# Fitting an antibody to glutaredoxin

The target is a bacterial glutaredoxin, a member of a family of small redox proteins. The site is mostly helical and combines nonpolar surface with charged side chains. The binder is an antibody Fv, with each chain numbered sequentially.

Target sequence: MADTNPVTLYTTEPCGFCTAAKSLLRERGIDYEEINLARDAAARDSLMERTGQMTFPQVLIGERPIGGFRELLALDRDGSLEKLLSAQA

Starting design: VH: QVQLVQSGAEVKKPGSSVKVSCKASGYTFTDDDISWVRQAPGQGLEYLGYILIKYDAINYNDKFKGRVTITADKSTSTAYMELSSLRSEDTAVYYCARESNSTTSVSDMVWGQGTMVTVSS VL: DVVMTQSPLSLPVTLGQPASISCRSSQSFTSEISLYFLYWFQQRPGQSPRRLIYKASKRASGVPDRFSGSGSGTDFTLKISRVEAEDVGVYYCMQALQSPHTFGQGTKLEIK

Here is the predicted structure of the unmutated complex.
Amino acid sequence: MADTNPVTLYTTEPCGFCTAAKSLLRERGIDYEEINLARDAAARDSLMERTGQMTFPQVLIGERPIGGFRELLALDRDGSLEKLLSAQA
Amino acid sequence: QVQLVQSGAEVKKPGSSVKVSCKASGYTFTDDDISWVRQAPGQGLEYLGYILIKYDAINYNDKFKGRVTITADKSTSTAYMELSSLRSEDTAVYYCARESNSTTSVSDMVWGQGTMVTVSS
Amino acid sequence: DVVMTQSPLSLPVTLGQPASISCRSSQSFTSEISLYFLYWFQQRPGQSPRRLIYKASKRASGVPDRFSGSGSGTDFTLKISRVEAEDVGVYYCMQALQSPHTFGQGTKLEIK
């Protein structure tokens, strides 16, 4: 059993970058929980207060907000994403 | 060797369109991003937008109000930028630039040679 | 739009002396990952720009170690420890933290 930090992806609709984020995570074989907030304005407000971000997608690794798709992609490209996902790091 | 080769200089009339090509070689085209930047004579750099080719994800500078269209042809390893409804203030050198992010090496960025677009009546 | 303000806009320097260019952002780079989106470029006369610094402080391939970048939050600095004749040109900071990506106004480095 390999322990990894959980990935939570907050999404809305329509959202092309949310689709791209899911594509990247699936391609890397990374399990994630998607929380779609398209119809939940109160939850969107709470998320913004928690993370300081107003745009989607929003990506959390464990409790750490890392940003949106561009941040996820940058971390993947330099090898840092795999390190962040490690439960033993 | 990584190269970006752009199409040649163009002279256009106001109200017309221009489409600048950017042919990539020396790397796997879909692995990296292509950005478009312009520079009016004697002025600084201005960002137009980018395409994340693998994901067909495109971002535009809203200043251009949909006058810019960025596309890529994976079969020819060529990116395109089209600017419509040209105005005299669109006179500039247009650059494409490739952002590389190899997991095994230092990230490097390569610029095309630039394409002069002159808009005059 | 995020405004990137460079200082000075004109920088005459004696050969062999240090040079320092400041870039101030209207938006704060609040985390380590946000620094991924701060760049410095050099444009020599008559040439395409080239990237000098990425991730705020990392030198791009082929860039001499006399160039260094630093900063966090809203304040960033490019330093050249000893200016050489080939360093003449215009230097730009750029943010890719928010769309649209924006450049500073440019700093023209000249040998006096």

At the outset, the heavy chain covers the target's nonpolar F17, A20, L24 and F69 and forms salt bridges with E27 and R77. The light chain lies along the target helix that carries R70, E71, A74, L75 and D78.

All structures and binding effects here are computed rather than measured, so they may be mistaken. Each mutant is made from the best design so far and compared with it, and only improvements are carried forward.

## Light-chain CDR1 and its heavy-chain neighbours

Problem: Could light-chain E32->L boost affinity for the target?

Solution: No, it is predicted to reduce binding. The glutamate has no stable contact with the target, yet with leucine the antibody cannot be placed reliably. The contacts do not explain the loss.

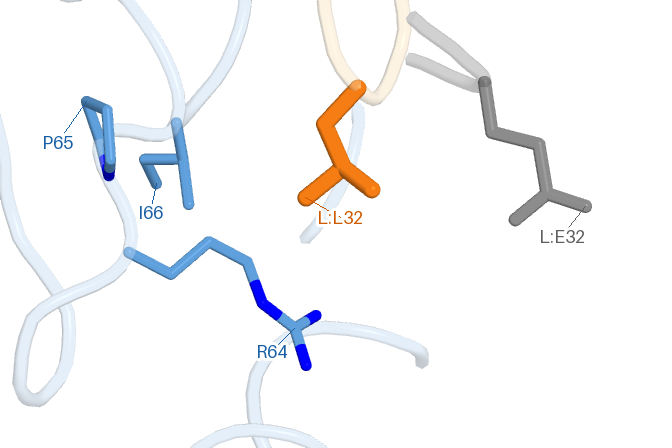
Light-chain E32->L overlaid on the earlier pose, with the old side chain gray, the new one orange, and target R64, P65 and I66 blue. Each close-up shows one of several predicted models, with close polar atoms joined by dashes; the text follows the consensus of the predictions, so the two can differ.

Problem: Do heavy-chain Y50->D and light-chain I33->Y leave binding intact?

Solution: No, they impair predicted binding, and the pose becomes uncertain. Heavy-chain Y50 only grazes target F17 and R70, while light-chain I33 rests against target E71 and L75. A charge beside F17 or a bulky ring beside L75 could be responsible.

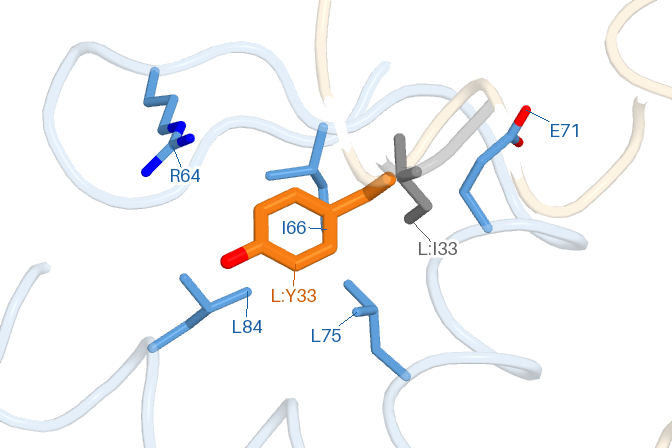
Light-chain I33->Y among target R64, I66, E71, L75 and L84.

Problem: Can you tell whether heavy-chain N101->D with light-chain I33->M compromises binding?

Solution: Yes, modelled binding is compromised. The original asparagine lies against target R77, so aspartate might seem to offer a salt bridge, but no dependable pose emerges. Flexible methionine may also fit target E71 and L75 less well than branched isoleucine.

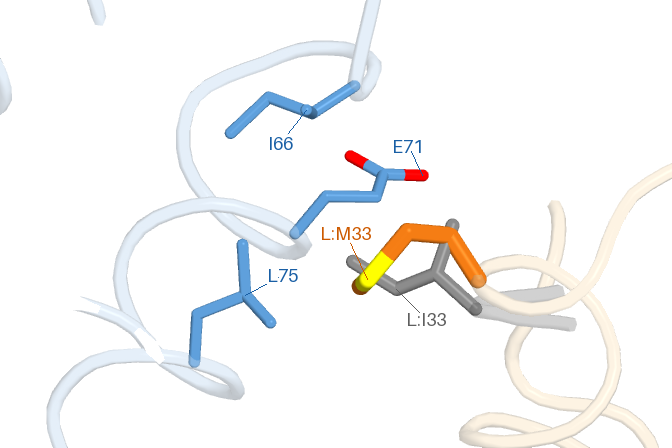
Light-chain I33->M beside target I66, E71 and L75.

Problem: Should heavy-chain Y50->W with light-chain F37->N be considered a gain-of-binding mutant?

Solution: No, it shows a large predicted loss and no clear binding mode. Light-chain F37 lies against target R70 and E71, and small, polar asparagine probably cannot replace its ring. The heavy-chain tryptophan might also crowd target F17 and R70.

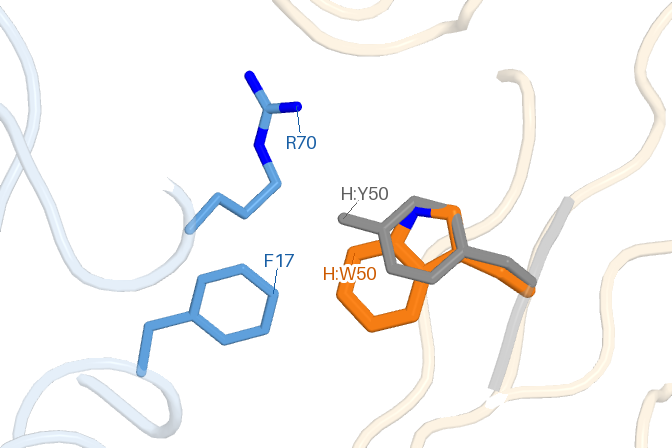
Heavy-chain Y50->W overlaid on the earlier pose, near target F17 and R70.

Problem: Could light-chain F37->S on its own strengthen binding?

Solution: No, computed binding falls sharply, and the pose is unreliable. This time the loss belongs to one position. The ring probably matters because it covers the carbon stems of target R70 and E71, which serine is too short to do.

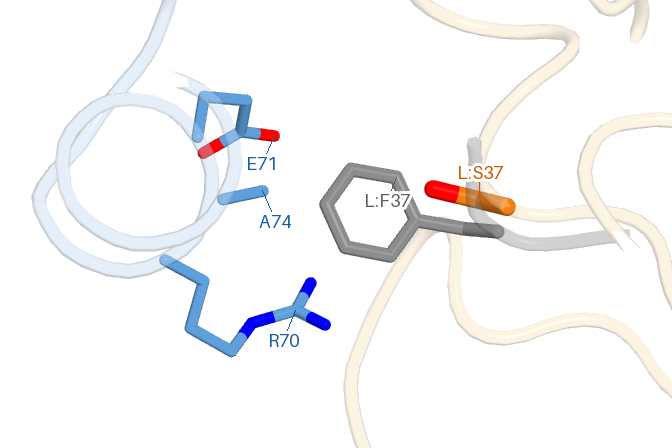
Light-chain F37->S overlaid on the earlier pose, with target R70, E71 and A74.

## Heavy-chain CDR2 and the surrounding loops

Problem: Does heavy-chain K54->Y leave binding intact?

Solution: No, it severely impairs predicted binding and leaves the pose in doubt. The lysine forms a salt bridge with target E27, although it also sits near the positive R28. Tyrosine removes both attraction and repulsion, and the result suggests that the attraction matters more.

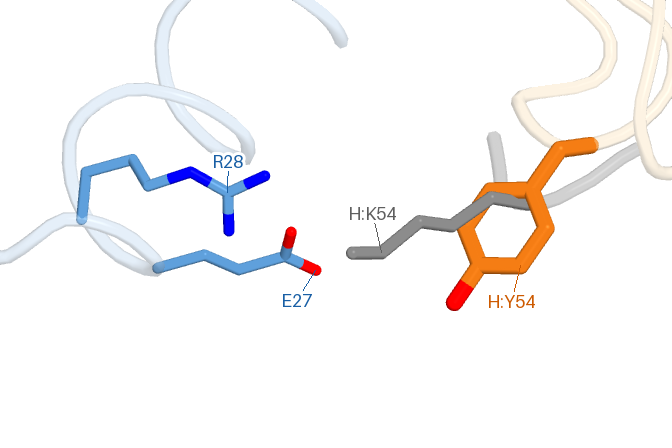
Heavy-chain K54->Y beside target E27 and R28.

Problem: Do heavy-chain Y50->F and light-chain I33->L compromise binding?

Solution: Yes, the expected loss is large, with no trustworthy pose. Both changes look mild: one removes a hydroxyl near target F17 and R70, and the other moves a methyl branch beside target E71 and L75. The original contacts do not account for so steep a drop.

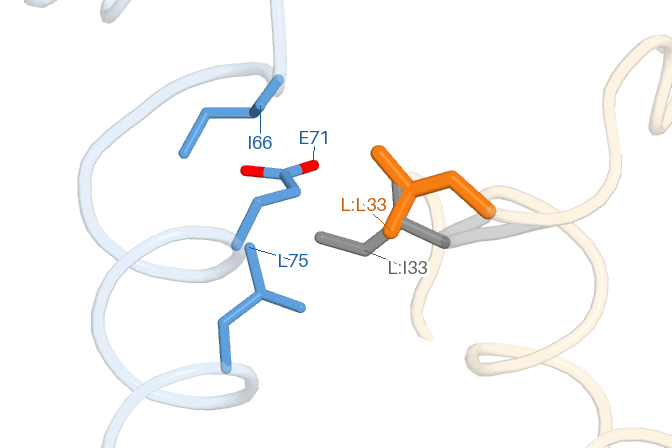
Light-chain I33->L overlaid on the earlier pose, with target I66, E71 and L75.

Problem: Should heavy-chain Y55->K with heavy-chain T103->H count as a gain in binding?

Solution: No, modelled binding is far weaker, and the antibody has no settled position. Heavy-chain Y55 covers target A20, L24 and F69, a greasy patch that probably suits a charged lysine poorly. Heavy-chain T103 only brushes target R77, though its replacement may contribute.

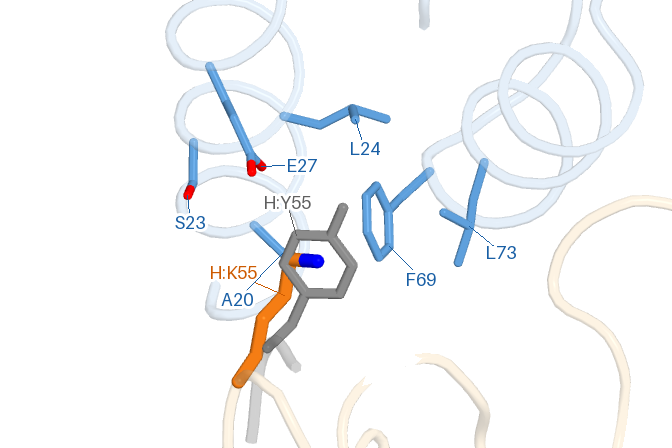
Heavy-chain Y55->K overlaid on the earlier pose, with target A20, L24, E27, F69 and L73.

## Along the R70 helix and around the rim

Problem: Could heavy-chain N101->Q with light-chain F37->W boost affinity?

Solution: Yes, the pair is predicted to boost binding and becomes the best design so far. Tryptophan keeps the contacts with target R70 and E71, reaches A74 and adds a hydrogen bond to E71. Glutamine loses the asparagine's steady contact with target R77. The larger ring is the more visible explanation, but the two changes are not separated here.

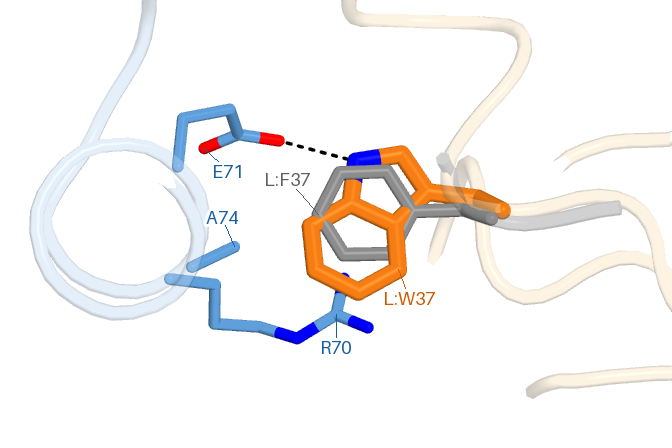
Light-chain F37->W with target R70, E71 and A74.

Problem: Do heavy-chain V106->Y and light-chain I33->V leave binding intact?

Solution: No, computed binding weakens. Heavy-chain position 106 has no lasting target contact with either side chain, and the light-chain valine still touches target E71 and L75. Valine may fill that space less fully, but the contacts reveal no clear cause.

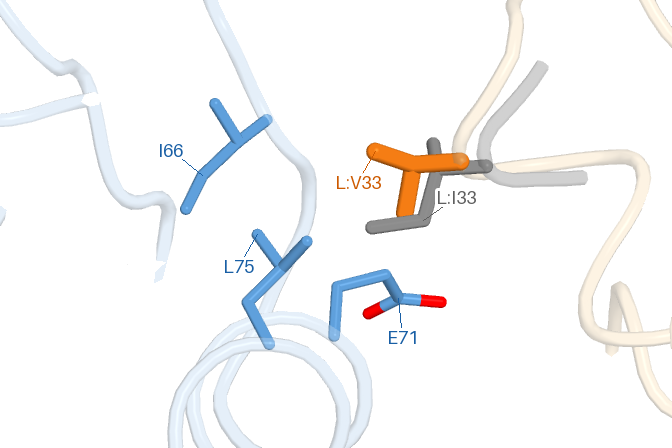
Light-chain I33->V beside target I66, E71 and L75.

Problem: Can you tell whether heavy-chain F29->I with light-chain E32->L compromises binding?

Solution: It doesn't; predicted binding strengthens, and both changes are carried forward. Neither position holds a target contact before or after, so any effect is presumably indirect, perhaps through loop shape. Light-chain E32->L fares worse alone in the starting design, but the background now differs, so the heavy-chain change cannot simply take the credit.

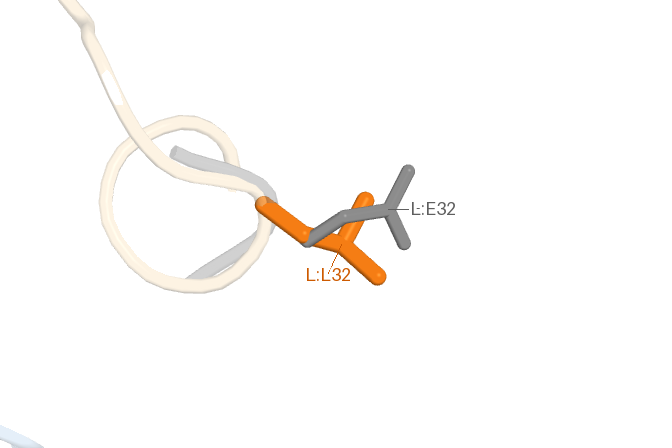
Light-chain E32->L, with no target residue close enough to draw.

Problem: Should heavy-chain Y50->H be considered a gain-of-binding mutant?

Solution: No, it is expected to lose binding. In the best design so far, the tyrosine rests on target F17, whereas the smaller, more polar histidine makes no steady contact. A new hydrogen bond from light-chain Y36 to target S80 apparently does not compensate.

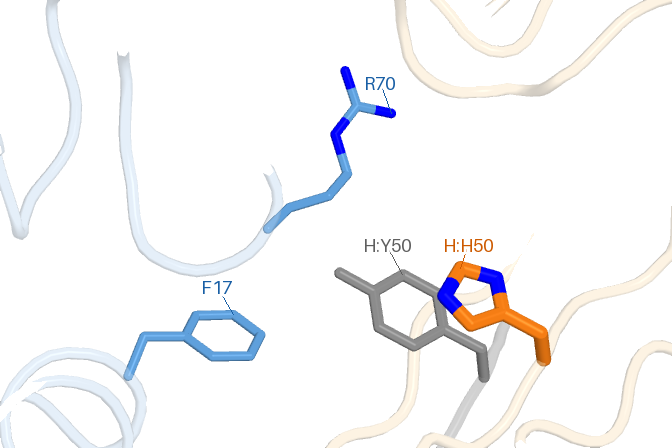
Heavy-chain Y50->H near target F17 and R70.

Problem: Could the reversions heavy-chain Q101->N and light-chain W37->F improve affinity?

Solution: No, they reduce predicted binding. By now the glutamine both touches and hydrogen bonds to target R77, while asparagine only touches it. Phenylalanine gives up target A74 and the hydrogen bond to E71. Either loss could matter.

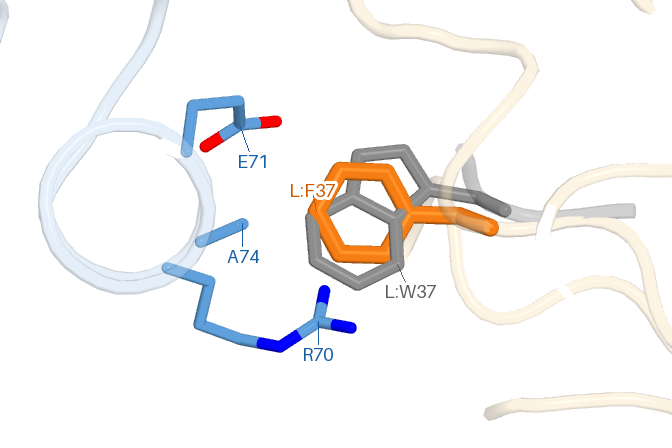
Light-chain W37->F with target R70, E71 and A74.

Problem: Does light-chain A96->W leave binding intact?

Solution: No, modelled binding is greatly impaired, and no convincing pose remains. This CDR3 alanine hydrogen bonds to target R70 through its backbone. A bulky side chain probably crowds the interface or shifts the loop that presents that bond.

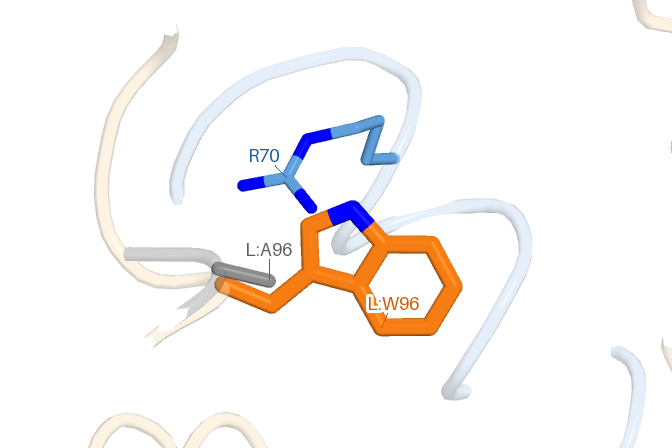
Light-chain A96->W overlaid on the earlier pose, beside target R70.

Problem: Do light-chain I33->V and light-chain W37->F together compromise binding?

Solution: No, predicted binding stays about level, so the best design so far is unchanged. Valine keeps the contacts with target E71 and L75, while phenylalanine again loses A74 and the E71 hydrogen bond. A new hydrogen bond between light-chain H101 and target R70 may offset those losses. Tryptophan therefore seems replaceable in some settings.

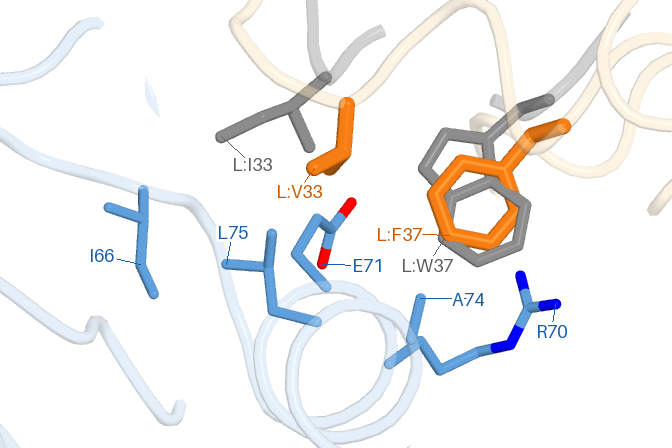
Light-chain W37->F and I33->V with target I66, R70, E71, A74 and L75.

## The heavy-chain side of the site

Problem: Should heavy-chain K54->A with heavy-chain Q101->K count as a gain in binding?

Solution: No, the computed loss is large, and the antibody adopts a different pose. Alanine loses the salt bridge to target E27. The new lysine leaves target R77, perhaps repelled by it, and forms a salt bridge with target D78 and a hydrogen bond with S80. Attractive new contacts need not make a better interface overall.

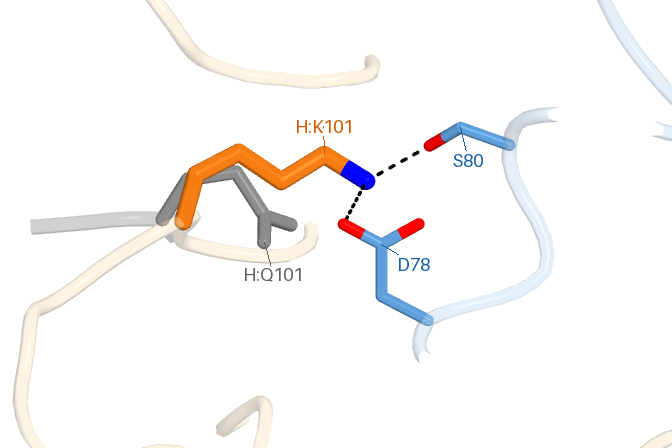
Heavy-chain Q101->K near target D78 and S80, with the old binder overlaid on the new pose.

Problem: Could heavy-chain A57->L boost affinity for the target?

Solution: Yes, it is predicted to boost binding, and the change is kept. Alanine touches only target F17, whereas leucine spans G16, F17 and F69. Heavy-chain Y50 loses its contact with F17, but the wider nonpolar coverage seems to outweigh that.

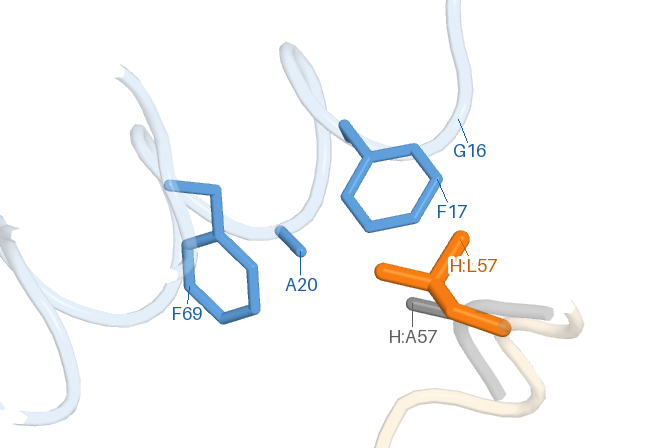
Heavy-chain A57->L with target G16, F17, A20 and F69.

Problem: Does heavy-chain K54->N leave binding intact?

Solution: No, expected binding drops steeply. Short, neutral asparagine loses the salt bridge to target E27, and a new one between heavy-chain D31 and target R77 does not rescue the mutant. As with tyrosine and alanine here, the missing positive charge is the likely cause.

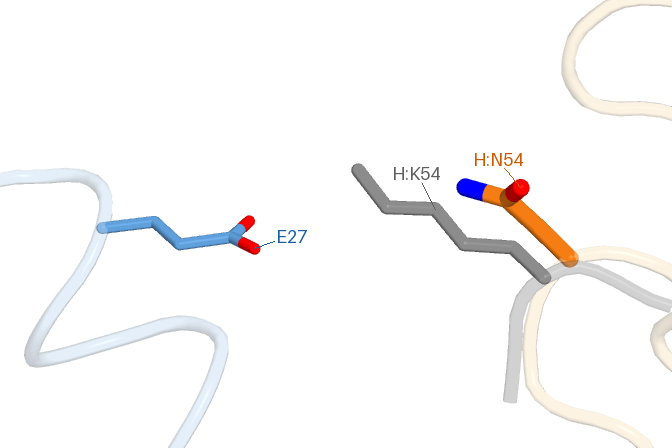
Heavy-chain K54->N beside target E27.

## What this glutaredoxin wants from a binder

The best design overall carries heavy-chain F29->I, A57->L and N101->Q, together with light-chain E32->L and F37->W. Its predicted binding is far better than that of the starting design, though confidence in the modelled interface is only moderate.

Final design: VH: QVQLVQSGAEVKKPGSSVKVSCKASGYTITDDDISWVRQAPGQGLEYLGYILIKYDLINYNDKFKGRVTITADKSTSTAYMELSSLRSEDTAVYYCARESQSTTSVSDMVWGQGTMVTVSS VL: DVVMTQSPLSLPVTLGQPASISCRSSQSFTSLISLYWLYWFQQRPGQSPRRLIYKASKRASGVPDRFSGSGSGTDFTLKISRVEAEDVGVYYCMQALQSPHTFGQGTKLEIK

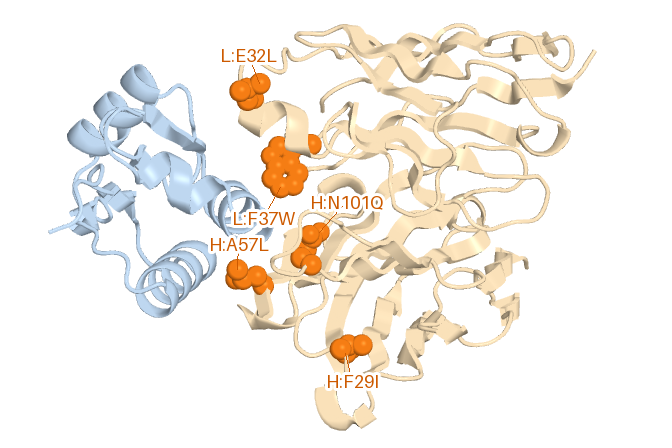
The final complex, with the target pale blue, the binder pale orange, and side chains that differ from the start as orange spheres.

On the heavy chain, the predictions favor nonpolar coverage flanked by salt bridges. Heavy-chain L52, Y55 and L57 cover the patch around target F17 and F69, with leucine preferred to alanine at position 57. Heavy-chain K54 pairs with target E27, and every mutant lacking it fares far worse. Target R77 meets heavy-chain D33, an acidic partner that remains untested, and the neutral heavy-chain Q101.

On the light chain, the predictions favor an aromatic ring at position 37 against target R70 and E71, with tryptophan offering an extra hydrogen bond. Light-chain position 33 appears to suit isoleucine, or valine in one combination, and position 96 appears to need a small side chain. Light-chain Y36 and K55, also untested, supply a hydrogen bond and a salt bridge to target D78.

The predictions argue against removing the charge at heavy-chain 54, stripping the ring from light-chain 37 or adding bulk at light-chain 96. They also favor keeping heavy-chain Y50. More tentatively, because the evidence comes from paired changes, they discourage charged side chains at heavy-chain 55 and 101.